A phenylalanine on a loop of the target, a DUF5753 domain-containing protein, sat amid aromatic side chains of the starting 85-residue minibinder. Around it, the binder's helices covered hydrophobic and charged patches, while its C-terminal strand paired with a target strand on either side.

Target sequence: MIHGLLQTPGYLRALFADSGVETDEETLQLLIKLRQERQRAVTIRTPPLQLTTILGAGVLARQVGSEAVMREQIARLHELNQLGHVDIRVMPWNAGAHAAMHIGAFAILDFPDPDDPAVVYLESHTGARYLEKPDELTEYRKVYELIYRKTIPIEEYR

Starting binder sequence: DIVDKLFKIAKEYPGEILAILLVLIKLAKEYNLDEDDIYDIYREVRRKLRKAEDDDDDEDDIKAYEDILAAIYYFYDFYDSKSYQ

A model of the two together, with the target as the first chain:
């Protein structure tokens, strides 16, 4: 799934339409409005949010909503990647085996308050997990660096 | 209490991250919560999760806290991130 702060309104709406989660139109419009407000952290906030995302090629190939929705979403990713603090990478189909294949999706989160330690967020068969131990953080930072080296910038992916 | 309301929903609908998010958004509107309020909720849920893990609480309770954090992570922007999807 594409990172929430990078999602277009059409992509977000399509996720809810396909999710089976019932919601009324008023609540969905509120969510879209608030999401757009939060996306200022990427575009105009000072200092801007630092965001790196590696997308499997399958994430870009999966048609969420319609072809038009996905085309618009991909165009938005290219636009956002022009920002110096946004780095959108693709793991191409031909990259071969990599260190994250046995782990699945994960994120490393760094908080501005030094009293809030960094966390690894990952999904397991029982749901999401949060890892805060220094050894675990070190391991996932190493994995991230290794897989990053196999990626290409989204501008180069066709 | 907002954390208690989120916990109740997360217990009722395990793994339903979008459902928890919708409840969070409705609560934020109802109580006029700003970004600092949401960050305080995030920190409180993190503390409850640590305590639940340290105490070897019910796995369903641990999952509920993890699902709430996932919903907040999905929507809010108080952290730098490096992600693989």
């Amino acid at each position: 799934m594409i990172h929430g702060l990078l999602q277009t309104p059409g992509y977000l709406r399509a996720l809810f339409a396909d999710s089976g989660v019932e919601t009324d139109e008023e609540t969905l419009q509120l969510l879209i409005k608030l999401r757009q407000e939060r996306q200022r952290a990427v575009t105009i906030r000072t200092p801007p949010l630092q965001l790196t995302t590696i997308l499997g090629a399958g994430v870009l190939a999966r048609q969420v909503g319609s072809e038009a929705v996905m085309r618009e979403q991909i165009a938005r990713l290219h636009e956002l990647n022009q920002l110096g603090h946004v780095d959108i990478r693709v793991m191409p189909w031909n990259a071969g085996a990599h260190a994250a294949m046995h782990i699945g999706a994960f994120a490393i989160l760094d908080f501005p308050d030094p009293d809030d330690p960094a966390v690894v967020y990952l999904e397991s068969h029982t749901g999401a997990r949060y890892l805060e131990k220094p050894d675990e953080l070190t391991e996932y930072r190493k994995v991230y660096e290794l897989i990053y080296r196999k990626t290409i910038p989204i501008e180069e992916y066709r | 209490d907002i954390v208690d309301k989120l916990f109740k929903i997360a217990k009722e609908y395990p793994g339903e991250i979008l459902a928890i998010l919708l409840v969070l958004i409705k609560l934020a509107k109802e109580y006029n919560l700003d970004e600092d309020d949401i960050y305080d909720i995030y920190r409180e849920v993190r503390r409850k999760l640590r305590k639940a893990e340290d105490d070897d609480d019910d796995e369903d309770d641990i999952k509920a806290y993890e699902d709430i954090l996932a919903a907040i992570y999905y929507f809010y922007d108080f952290y730098d991130s490096k992600s693989y999807q």

All structures and outcomes described here were computed, and none was confirmed by experiment. Each mutant was compared with the parent sequence, the best binder up to that point, and its mutations were carried forward only if it ranked higher.

The first mutant was E16->D + K26->A. Binder E16, in a loop, grazed target V21, and K26 in helix 2 rested against target T27. Predicted affinity was essentially unchanged. Neither new residue kept a steady contact, and binder L22 shifted from target F16 to T27, suggesting that this edge of the interface could rearrange at little cost.

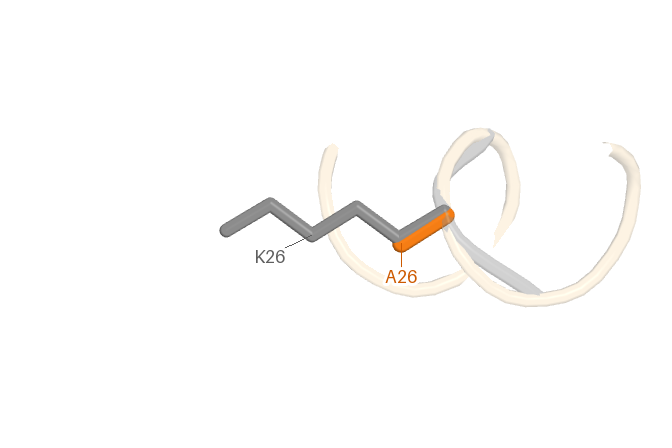
K26->A with the old binder laid onto the new pose, the old side chain gray and the new one orange; target residues, blue in close-ups, are too distant to appear. Only one of the repeated predictions is pictured each time, with dashes for its possible hydrogen bonds; the text goes by what most predictions agree on, which may be fewer bonds.

In F75->Y + S81->I, the helix 4 phenylalanine had lain against target L31, L34, R35 and R38, and the strand serine had hydrogen-bonded to target H3. The mutant ranked level with the parent sequence. Y75 retained only target L34, whereas I81 packed against target H3, L49, L51 and L109. A loss at one site may have offset a gain at the other.

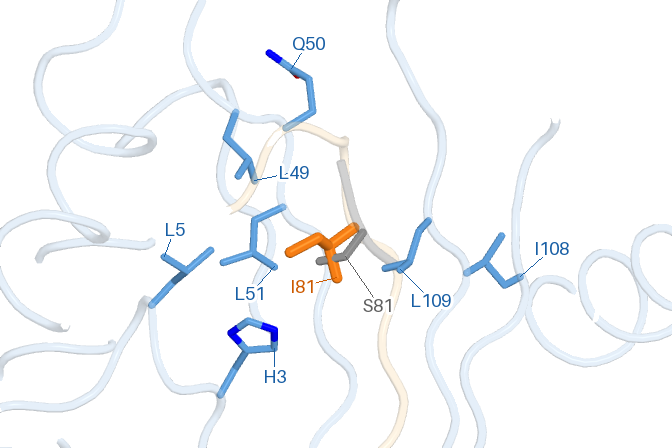
S81->I among target H3, L49, L51 and L109.

L21->V + R46->G + F75->Y combined that same helix 4 mutation with changes in helices 2 and 3. Binder L21 had brushed target L31, while R46 had bonded to the backbone of target P117 and formed a salt bridge with target E132. Predicted affinity was lower. V21 still brushed L31, Y75 made a backbone hydrogen bond to target R38, and G46 held nothing. Glycine was a plausible culprit, since it removed the arginine's bonds and tends to destabilize helices, but it was not tested alone.

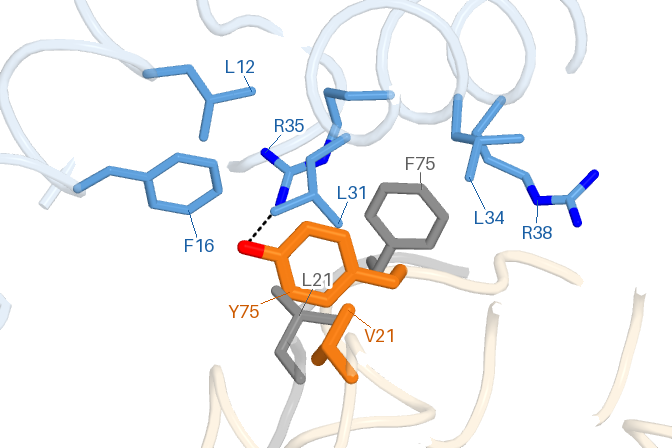
F75->Y and L21->V with target L31, L34, R35 and R38.

Y42->V + Y74->T replaced tyrosines in helices 3 and 4 that had touched target F111, the loop phenylalanine, and target M1, respectively. The ranking hardly moved. V42 lost contact, and T74 made a backbone hydrogen bond to target R35. Binder R46 now leaned on F111, perhaps making up for the missing ring.

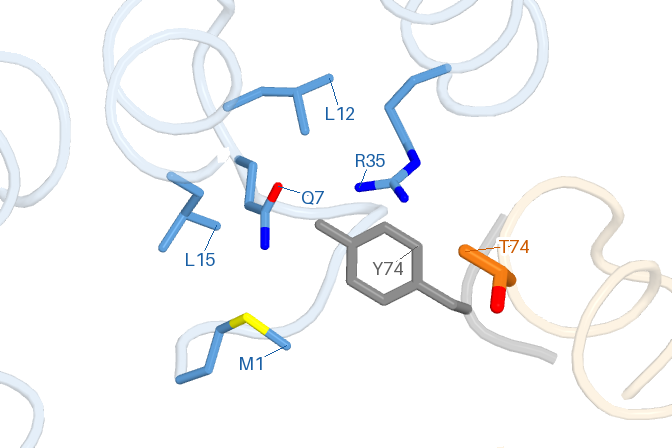
Y74->T near target M1, Q7 and R35.

Next came E53->R + D77->S. Binder E53 in helix 3 had no steady partner, and loop residue D77 touched target L5, R38 and A41, with a backbone hydrogen bond to target R45. This mutant ranked higher and became the parent sequence. R53 reached the backbone of target Y130, while S77 touched only target L5. The new hydrogen bond, or more positive charge near target E132, may have helped, although the mutations could not be credited separately.

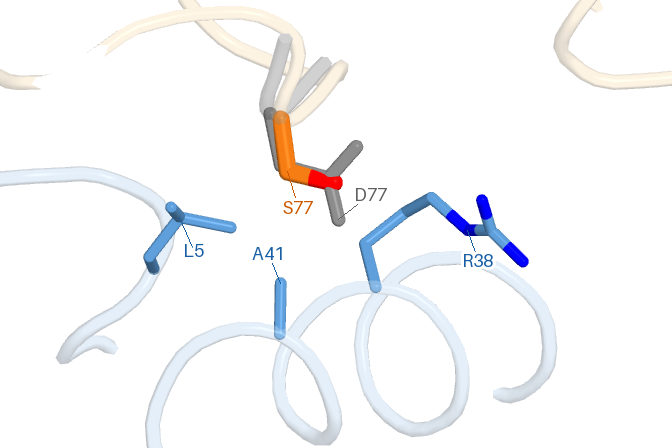
D77->S beside target L5, R38 and A41.

A19->V + V23->A + F75->L altered two helix 2 residues that lacked steady contacts, along with the phenylalanine then lying on target L31, L34 and R35. Predicted affinity was higher, and all three mutations were kept. V19 met target V21, A23 stayed out of contact, and L75 retained target L34. The added hydrophobic contact was one possible reason, and an aromatic ring appeared unnecessary at binder position 75.

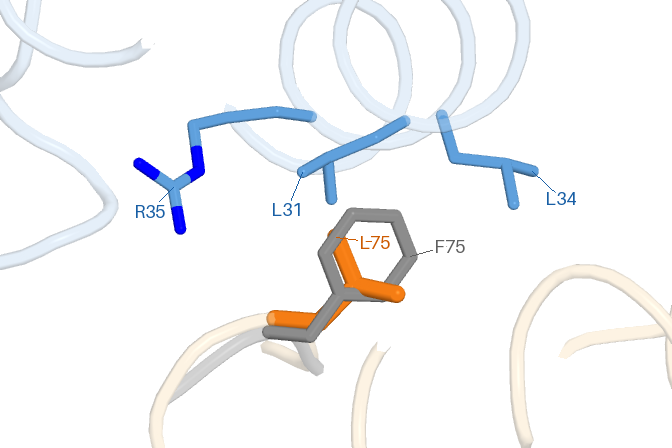
F75->L with target L31, L34 and R35.

L22->R + R50->K + Y84->D spanned three regions. Binder L22 had touched target F16, T23 and T27, R50 had paired with target E132, and strand residue Y84 had nestled among target I54, A100, G104, F106 and I147. The mutant ranked far lower. R22 bonded to the backbone of target E22, K50 lost the salt bridge, and D84 kept only its contacts with target F106. Charged side chains probably suited the largely nonpolar sites at binder positions 22 and 84 poorly, since they gave up packing and are costly to strip of water.

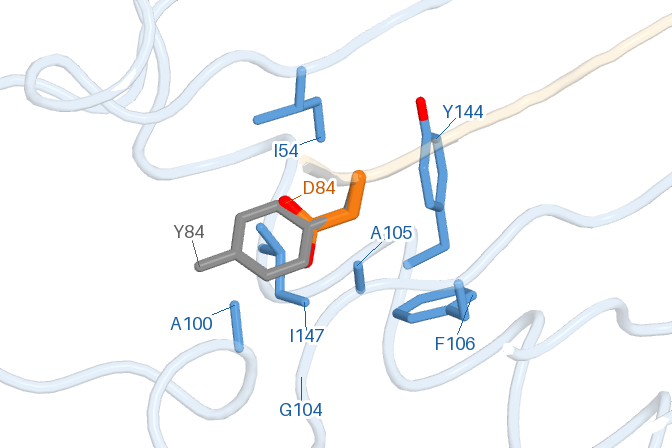
Y84->D among target I54, A100, F106 and I147.

R46->K + S83->L changed the arginine that held target P117 and E132, and a strand serine that hydrogen-bonded to target T53 and sat against target A107. Predicted affinity was much lower. K46 turned to target D116. L83 preserved the strand pairing and touched target H3 and T53, but lost hydrogen bonds to target T53 and Y144. Leucine may have been too bulky for a snug polar site, though the rearranged helix 3 contacts could also have contributed.

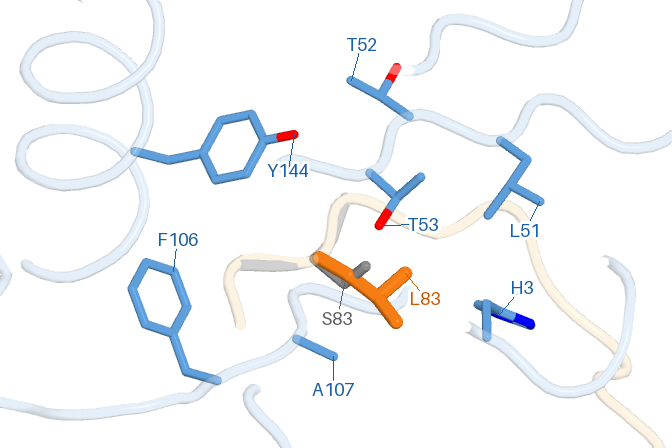
S83->L near target H3, T53, A107 and Y144.

In R50->K + E66->K + Q85->N, the original arginine had paired with target E132, the helix 4 glutamate had engaged target A128, R129 and Y130, and the terminal glutamine had rested on target L55. The result ranked lower. Both lysines lacked their predecessors' salt bridges, although binder R53 picked up E132. N85 kept its strand pairing and traded target L55 for the backbone of target M1. Reversing the charge opposite R129 was a likely cost.

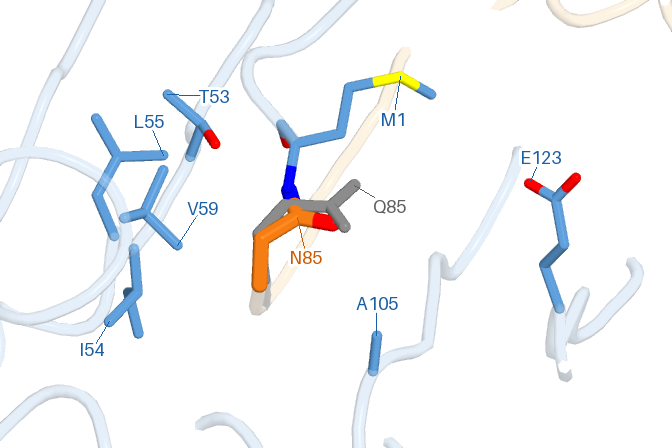
Q85->N beside target M1, I54 and L55.

Y39->F + A70->M + Y73->L involved a helix 3 tyrosine that contacted target F111 and D116, and two helix 4 residues on target Y121, with Y73 also reaching target L109. Predicted affinity stayed about the same. F39 kept its neighbors without the hydrogen bond to D116, M70 extended to target E123 and A128, and L73 met target L109, F111 and Y130. This surface seemed to accept several hydrophobic shapes.

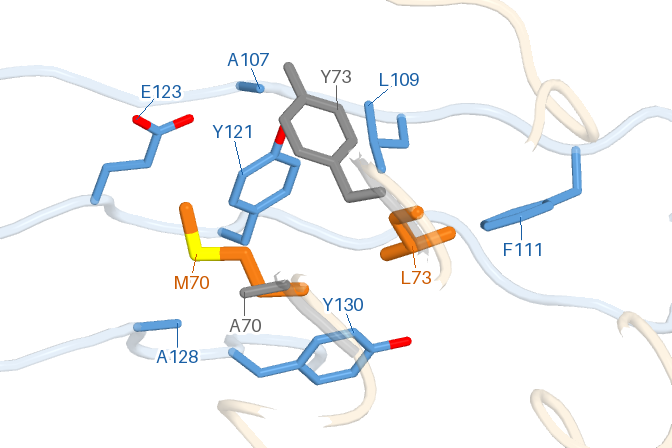
Y73->L and A70->M with target L109, F111, Y121 and Y130.

D67->P + S77->R + Y79->H followed. Binder D67 in helix 4 had skimmed target G127 and A128, and in the adjoining loop S77 had touched target L5 and Y79 target L109 and F111. The mutant ranked below the parent sequence. R77 and H79 kept those partners and P67 had none, so their contacts explained little. Proline may have distorted the helix, as nearby binder K63 lost its bond to target T126.

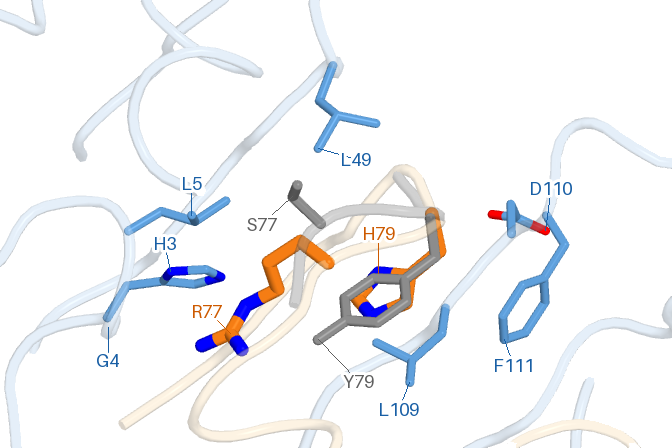
S77->R and Y79->H near target L5, L109 and F111.

E35->Y + S83->F placed aromatic rings where a helix 3 glutamate had formed a salt bridge with target R38 and the strand serine had bonded to target T53. Predicted affinity came out far lower. Y35 hydrogen-bonded to target R45 instead. F83 touched target H3, T53, F106 and A107 but, like leucine, lost the bonds to target T53 and Y144. Both results suggested a need for a small polar residue there, though neither isolated it.

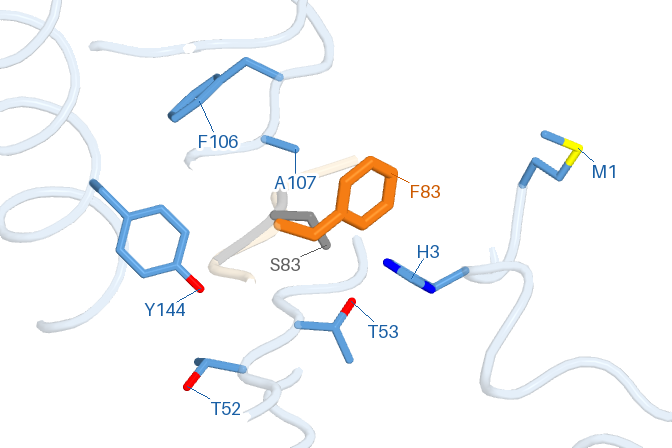
S83->F among target H3, T53, F106 and A107.

Y76->S + S81->V changed a loop tyrosine lying on target R38 and the strand serine bonded to target H3. The mutant ranked far higher and became the parent sequence. S76 only grazed the target, while V81 packed against target H3, L51 and L109 with its strand pairing intact. Valine favors strands and probably suited this mostly nonpolar recess. Isoleucine had made similar contacts without a net gain, so either side-chain size or the accompanying mutations presumably mattered.

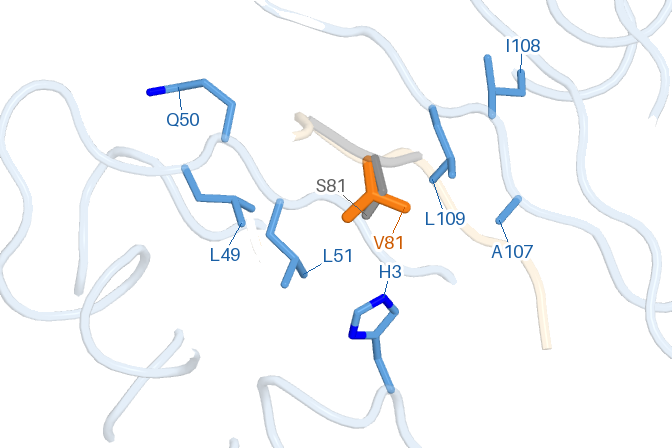
S81->V among target H3, L51 and L109.

In K63->E + D80->S, the helix 4 lysine had bonded to the backbone of target T126, and the strand aspartate to that of target Q50. Lower predicted affinity followed. E63 had no steady contact, and S80 still touched Q50 and paired with target D110 but lacked the side-chain bond. Losing either anchor to the target backbone could have accounted for the decline.

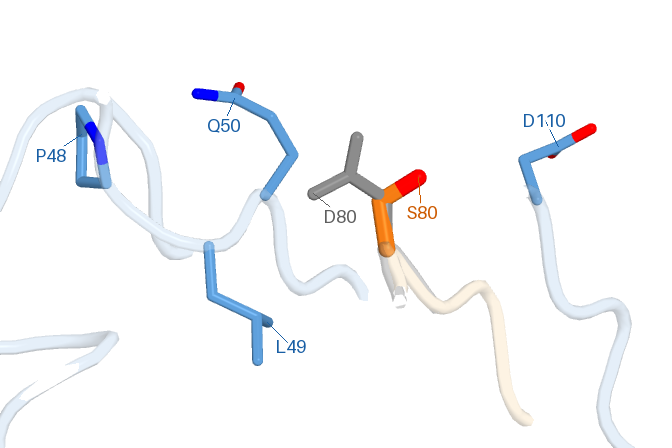
D80->S beside target Q50 and D110.

Y74->L + Y84->F replaced a helix 4 tyrosine that touched target M1 and hydrogen-bonded to target E123, and the strand tyrosine seated by target I54, F106 and I147. There was no appreciable change in rank. L74 kept only a backbone bond to target R35, while F84 preserved the tyrosine's packing and added target H98. The ring at binder position 84 therefore seemed more important than its hydroxyl.

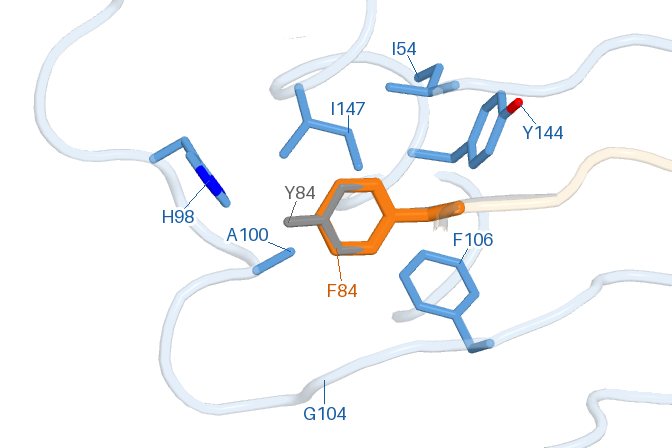
Y84->F among target I54, H98, F106 and I147.

In I25->R + L49->Y + L75->R, binder I25 had lain across target L30, L31 and L34, binder L49 had brushed target Y130, and binder L75 had contacted target L34 and R38. Predicted affinity was lower. Y49 gained packing and a hydrogen bond with Y130, but R25 came close to target K33, and R75 barely reached R38. Positive charges probably suited a leucine patch bordered by basic residues poorly.

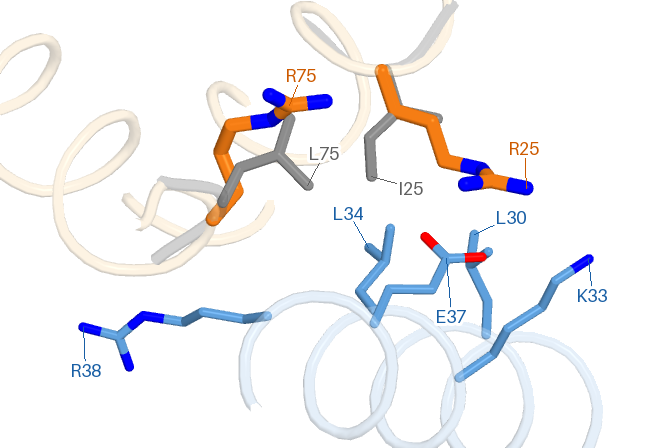
I25->R and L75->R near target L30, K33, L34 and R38, with the old binder laid onto the new pose.

The best design overall was the one produced by Y76->S + S81->V. It carried A19->V + V23->A + E53->R + F75->L + Y76->S + D77->S + S81->V, ranked far higher than the start, and had a confidently predicted interface.

Final binder sequence: DIVDKLFKIAKEYPGEILVILLALIKLAKEYNLDEDDIYDIYREVRRKLRKARDDDDDEDDIKAYEDILAAIYYLSSFYDVKSYQ

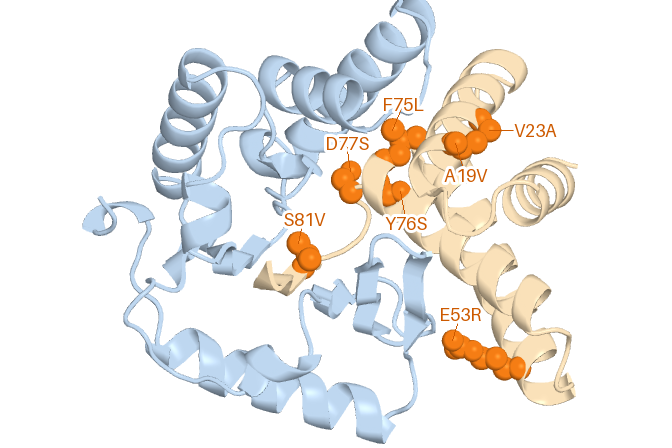
The final complex, with the target pale blue, the binder pale orange and side chains that differ from the start as orange spheres.

Against this target, the predictions favored a binder strand at positions 80 to 85, paired with the target on both edges. Its preferred side chains were aspartate at 80 to reach the target Q50 backbone, valine at 81 against target L51 and L109, a small hydrogen-bonding residue at 83 beside target T53, and an aromatic ring at 84.

Beyond the strand, the higher-ranked designs set hydrophobic residues at binder positions 19, 22, 25 and 75 against the target surface from F16 to L34, and kept aromatic rings around target F111. They also placed arginines at 46, 50 and 53 near target Y130 and E132, lysine at 63 by target T126, and glutamate at 66 by target R129. Binder positions 39, 42, 70, 73 and 74 appeared more forgiving. Although mutations always came in groups, the predictions argued against bulk at 83, charge at 22, 25, 75 or 84, charge reversal at 63 or 66, and glycine or proline within the contacting helices.